Nanobody design against an Enterococcus pyridoxamine 5'-phosphate oxidase putative domain-containing protein

The surface this nanobody covers is made mostly of beta strands, with neighbouring loops and a little helix. It belongs to a pyridoxamine 5'-phosphate oxidase putative domain-containing protein from Enterococcus, and the sequence used may be just one domain. Nothing here is measured: the structures are computed, and each effect comes from comparing modelled interfaces.

Target sequence: MSNRRKKENTCNELVVIMTTNAMRFPEVQAFWKPCRKLNTYSMLFCMEEEDLIASCLKANPRGSVCIFNLETEHVLLLKGIFTQVKVTKLQLEDYFVQYEEMKQRMTPIVFEFQSLTKEELTIY

Starting nanobody: QVQLQESGGGLVQAGGSLRLSCAVSGISISDYALYWYRQAPGKQRELVAIIWRDGDTDYADSAKGRFTISRDNTKNTVYLQMDNLKPEDTAVYYCNAVSVDGNYWGQGTQVTVSS

In silico complex, binder last:
Amino acid sequence: MSNRRKKENTCNELVVIMTTNAMRFPEVQAFWKPCRKLNTYSMLFCMEEEDLIASCLKANPRGSVCIFNLETEHVLLLKGIFTQVKVTKLQLEDYFVQYEEMKQRMTPIVFEFQSLTKEELTIY
Amino acid sequence: QVQLQESGGGLVQAGGSLRLSCAVSGISISDYALYWYRQAPGKQRELVAIIWRDGDTDYADSAKGRFTISRDNTKNTVYLQMDNLKPEDTAVYYCNAVSVDGNYWGQGTQVTVSS
């Protein structure tokens, strides 16, 4: 018996952010969900400031977000810009369901992603 | 030097309409994804509308059916037509131009919707 009869806000999306480090290798971080999704093309990501991906995004704001819907197997590729944004501790607790898991961490950092494009990818 | 200047805000009664303009200089808007955002006091900035470089548009759920984003590349100007305004639409509205080469913001225009 499944509790997933409602279709509107599925939790079955894998979200992968991708950027390029200074040596031109890809850097990748996966999320089960962004910490806040403003719509399909604009979303917030919360991570640890010490993560390599965070330092890469500070140095190079260009990146991609790949959203894989695990139920429909549709893949959306968004190419765009990450910008660090300031949020209060109260906003973190309100917006980021995983913040309680992060409260032992020293320095959360938040990036807003804004897409420049939209593209559905073909699965082969 | 790149400048984005919003105008057309003001006070309007609920159910009314406003047209916001964003005059852009220093870049060609045809090369940019163009966004309208809004921010109410004490709230986080939220997306309202996007017009993509190819002219396709997308809207936040709160704006669908009431707001229309458009642009005039010859005047280098972005517009947001806002119809059937509600008190919940009260905010500072910002235009934003985004590309791989730059991310530019206007200073915002206040929209106040009275009941």

Residues are numbered sequentially along each chain, not by an antibody scheme. Changes are always in the binder, and each design is built on the baseline, the best design so far. The first baseline is the starting nanobody, which has no reliable modelled position on the target.

What does V98I do in CDR3?

Prediction: The design ranks far higher and becomes the baseline. The binder now settles into a defined pose, with I98 against the target's I81, Q114 and L116. Isoleucine keeps valine's branching and adds a carbon, which probably helps it reach this largely nonpolar patch.

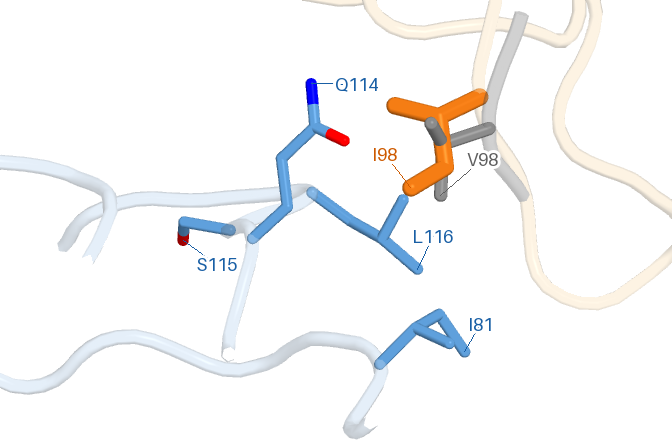
V98I beside target I81, Q114, S115 and L116, with the old side chain gray, the new one orange and target residues blue. In every panel, a dashed line is a polar contact in that particular model; some don't hold up in repeat predictions, and the text doesn't count them.

How does Y35E+N96T, in CDR1 and CDR3, compare?

Prediction: It ranks far lower. In the baseline, Y35 rests on the target's Q114 and hydrogen bonds to the backbone of S115, while binder N96 hydrogen bonds to Q114. The variant has no dependable pose. Trading a ring for a charged group may be costly here, but the two changes cannot be separated.

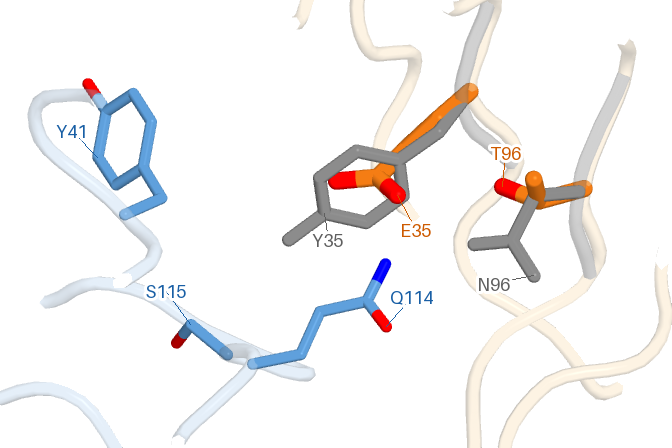
Y35E+N96T laid onto the baseline pose, with target Y41, Q114 and S115.

What follows from I98M+S99R in CDR3?

Prediction: The pair is predicted to be strongly deleterious. I98 had been seated on the target's I81, Q114 and L116, with binder S99 just grazing I81 and L116, and the model can no longer place the binder with confidence. Flexible methionine may fit less well, or arginine may be too bulky.

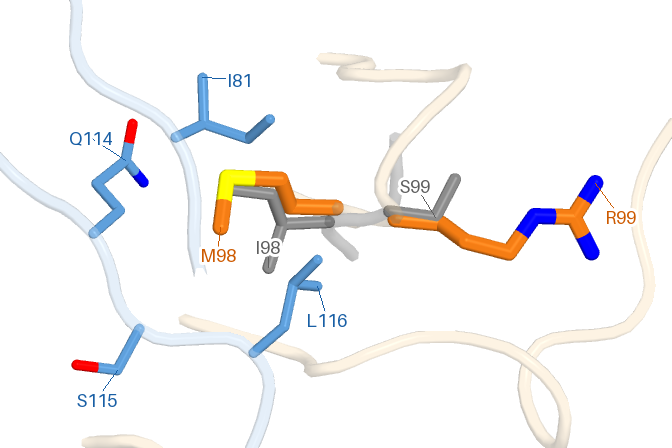
I98M+S99R with target I81, Q114, S115 and L116.

What about V100F, further along CDR3?

Prediction: This design is predicted to bind more weakly. V100 lies against the target's R62. F100 does too, adds a backbone hydrogen bond to it and reaches G80, I81 and L116, while binder D101 gains a salt bridge with R62. These added contacts do not explain the drop, and the baseline keeps valine.

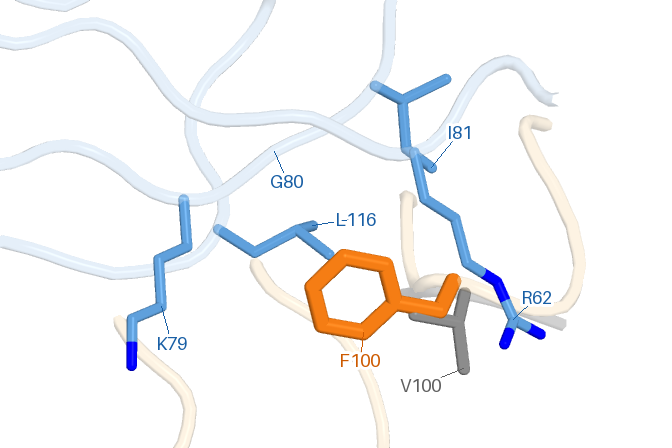
V100F with target R62, K79, G80, I81 and L116.

How does Y35E+D58T, in CDR1 and CDR2, fare?

Prediction: It falls far below the baseline in rank, and its pose is uncertain. Besides Y35's contacts with the target's Q114 and S115, it gives up D58, which packs against and hydrogen bonds to target Y41 and forms a salt bridge with K118. Both designs containing Y35E lose their pose, which casts suspicion on that change without isolating it.

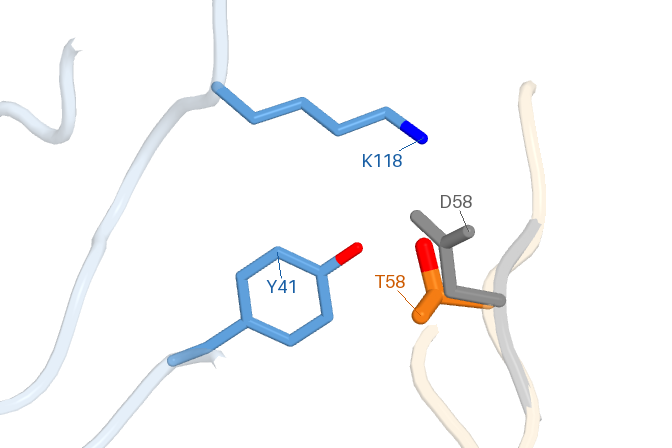
D58T laid onto the baseline pose, with target Y41 and K118.

What is the effect of D56T in CDR2?

Prediction: Binding is predicted to be much weaker. D56 forms a salt bridge with the target's K118, and with threonine no convincing pose remains. This single change suggests that a negative charge near that lysine matters.

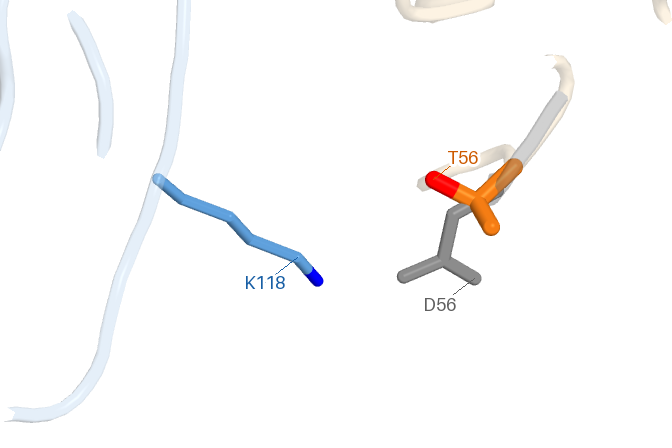
D56T with target K118.

Where does W52L+V100F, in CDR2 and CDR3, rank?

Prediction: It ranks higher, and both changes join the baseline. W52 spreads over the target's Y41 and S115 through K118, whereas the smaller L52 touches Y41, S115 and K118. F100 lies on target R62, K79 and L116, with a backbone hydrogen bond to R62.

Elsewhere, framework Y37 gains packing and a hydrogen bond with target E112, and framework L47 shifts from target N39 to L38. Hydrogen bonds from binder Q44 to target Y95 and binder D58 to target Y41 disappear. Since V100F alone ranks lower, W52L makes the difference, perhaps by letting the binder seat differently.

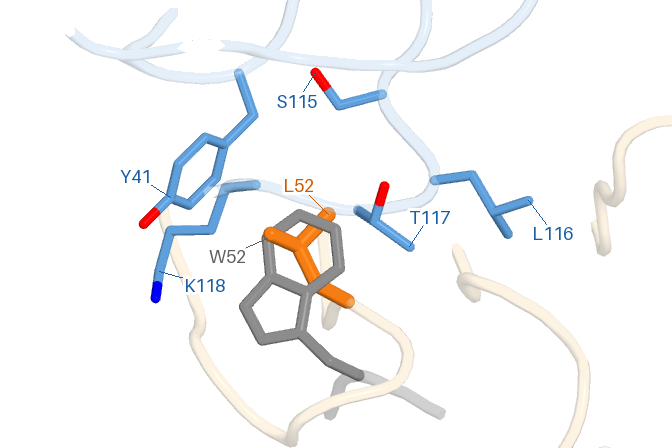
W52L with target Y41, S115, L116, T117 and K118.

What happens with L52F in CDR2?

Prediction: The change is predicted to be strongly deleterious. F52 keeps the target's Y41 and K118 but exchanges S115 for L116 and T117, resembling the earlier tryptophan. Binder D58 regains its bonds to target Y41 and K118, but Y35 comes off target Q114 and Y37 off E112. A ring at 52 may tilt the binder away from those strand residues.

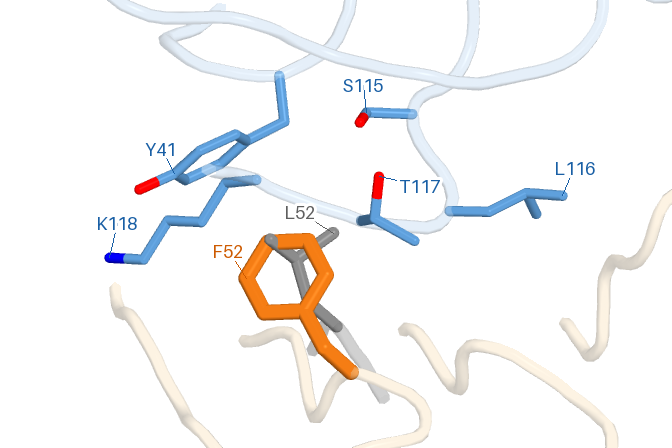
L52F with target Y41, S115, L116, T117 and K118.

And L52F+S99G, which also alters CDR3?

Prediction: This too ranks far lower. L52's contacts with the target's Y41, S115 and K118 and S99's slight touch on I81 and L116 give way to no reliable pose. L52F is already costly alone, and glycine may additionally loosen CDR3.

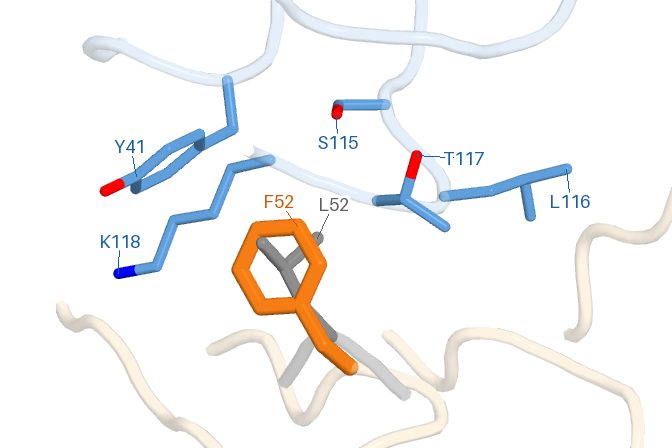
L52F, from L52F+S99G, with target Y41, S115, L116, T117 and K118.

What does D56E do in CDR2?

Prediction: It is predicted to be neutral, so D56 stays. Glutamate packs against the target's Y41 and K118 as aspartate does, but without the salt bridge. Set beside D56T on an earlier baseline, this suggests that nearby negative charge matters more than that exact pairing.

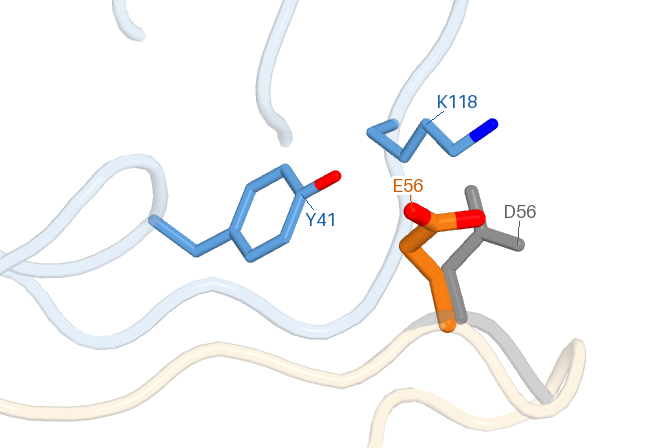
D56E with target Y41 and K118.

How does I98E in CDR3 turn out?

Prediction: The design is predicted to bind far more weakly. In this baseline I98 rests on the target's Q114. The variant adopts a different pose, with E98 against target T40 and hydrogen bonded to the backbone of Y41. The original site, beside target I81 and L116, probably accommodates a charge poorly.

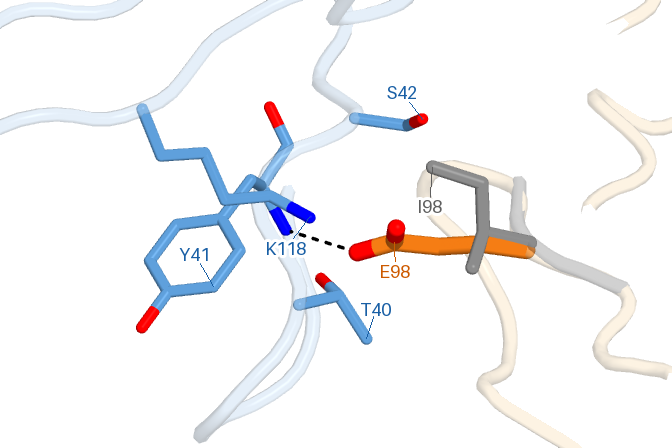
I98E with target T40, Y41, S42 and K118, the old binder laid onto the new pose.

What comes of R53L in CDR2?

Prediction: It is predicted to be beneficial and is carried into the baseline. R53 only packs against the target's L116, while L53 also reaches T117 and forms a backbone-to-backbone hydrogen bond with L116. Binder I98 regains target L116, and binder D56 leaves target Y41. A nonpolar side chain probably lets the loop lie closer to the strand, and losing a positive charge near target K118 may help.

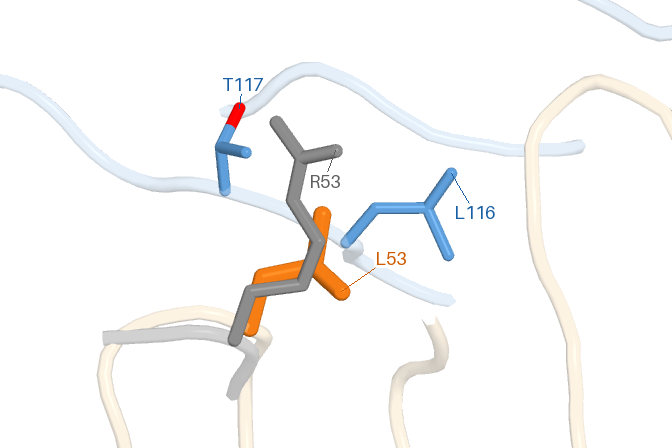
R53L with target L116 and T117.

How does F100I in CDR3 compare?

Prediction: The rank is about the same, and F100 is retained. Isoleucine keeps the packing and backbone hydrogen bond with the target's R62 but loses K79 and L116. Binder I98's contact with target L116 and D101's salt bridge with R62 also go, so these appear dispensable here.

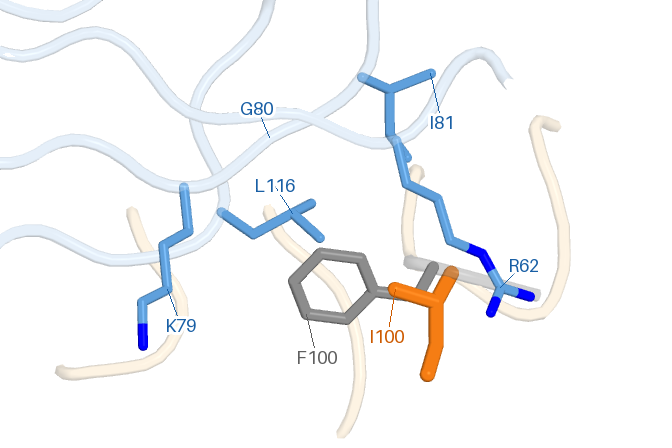
F100I with target R62, K79, G80, I81 and L116.

What about F100Y at the same position?

Prediction: No real change in binding is predicted, and the baseline stands. Tyrosine keeps the backbone hydrogen bond to the target's R62 and lies on R62 and L116, though no longer on K79. Its hydroxyl finds no evident partner.

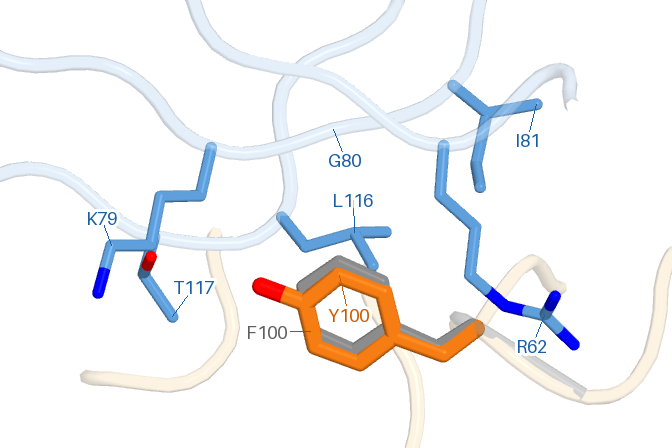
F100Y with target R62, K79, G80, I81, L116 and T117.

What is the effect of N96L in CDR3?

Prediction: This change is predicted to be neutral and is not kept. N96 hydrogen bonds to the target's Q114, which leucine only brushes. That bond therefore seems optional, adding to the suspicion that Y35E drives the loss in Y35E+N96T, although threonine is never tested alone.

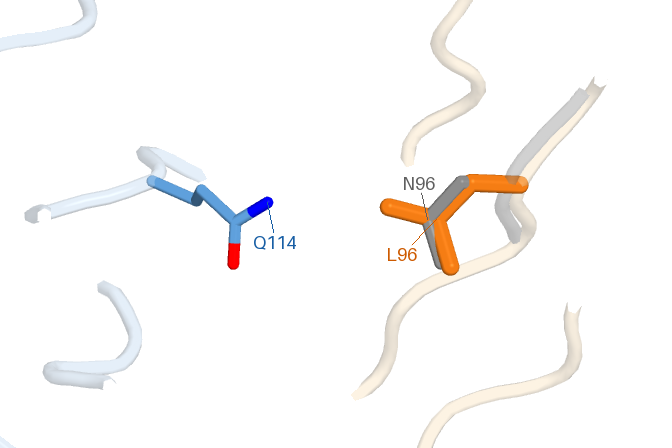
N96L with target Q114.

How does L53F in CDR2 fare?

Prediction: It ranks level with the baseline, which keeps L53. Phenylalanine makes the same backbone hydrogen bond with the target's L116 and the same contacts with L116 and T117. Unlike position 52, this site seems to have room for a ring.

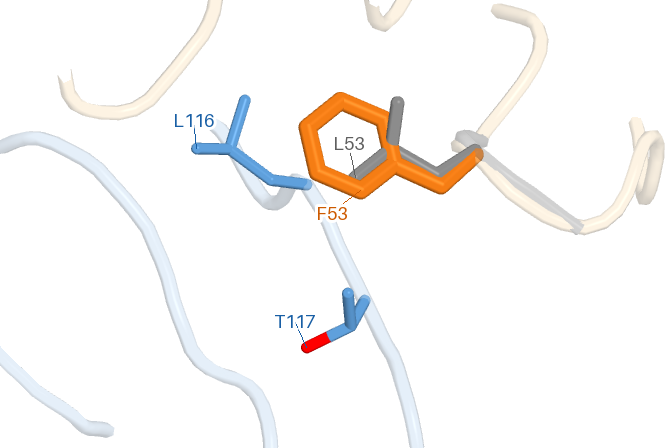
L53F with target L116 and T117.

What does F100K do in CDR3?

Prediction: Predicted binding is essentially unchanged, so the baseline stays. Lysine gives up the packing on the target's R62, K79 and L116 but keeps the backbone hydrogen bond to R62, and binder Q44 regains its hydrogen bond to target Y95. In this baseline, the main chain at 100 appears to matter more than the side chain.

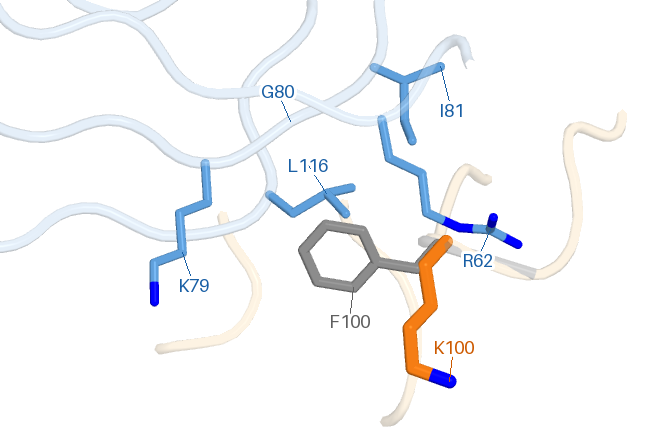
F100K with target R62, K79, G80, I81 and L116.

The best design overall is W52L+R53L+V98I+V100F. It ranks far higher than the start, and its modelled interface is moderately confident.

Final nanobody: QVQLQESGGGLVQAGGSLRLSCAVSGISISDYALYWYRQAPGKQRELVAIILLDGDTDYADSAKGRFTISRDNTKNTVYLQMDNLKPEDTAVYYCNAISFDGNYWGQGTQVTVSS

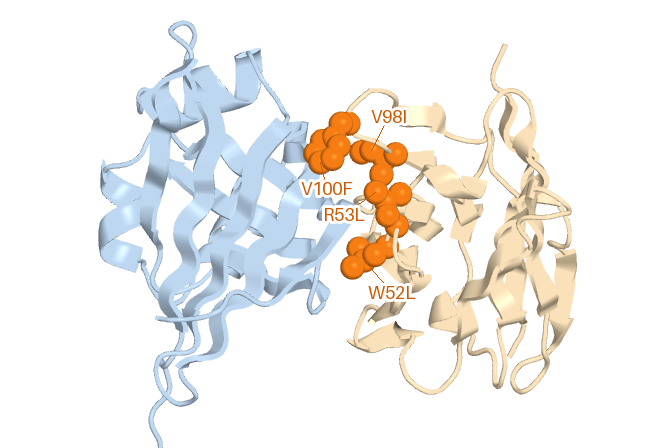
The final complex, with the target pale blue, the binder pale orange and side chains that differ from the start as orange spheres.

What does this target want from a binder?

The predictions favor nonpolar side chains along the target strand from Q114 to K118. That means isoleucine at binder position 98, against target I81 and L116, and leucine at 52, between target Y41 and that strand. Position 53 suits leucine or phenylalanine, with its backbone bonded to target L116.

They also favor acidic residues around the target's K118. Aspartate or glutamate serves at binder position 56, and in the final model both D54 and D56 form salt bridges with that lysine. Binder Y35, on target Q114 and S115, and D58, on target N39, T40 and Y41, are worth keeping, though neither is changed alone. Framework Y37 adds hydrogen bonds to target E112 and Q114.

Once L52 and L53 are present, binder position 96 tolerates leucine, and position 100 accepts phenylalanine, isoleucine, tyrosine or lysine, each keeping the backbone bond to target R62. The predictions disfavor an aromatic ring at 52 alongside F100, arginine at 53, threonine at 56, valine or glutamate at 98, and the tested pairs containing Y35E or I98M+S99R.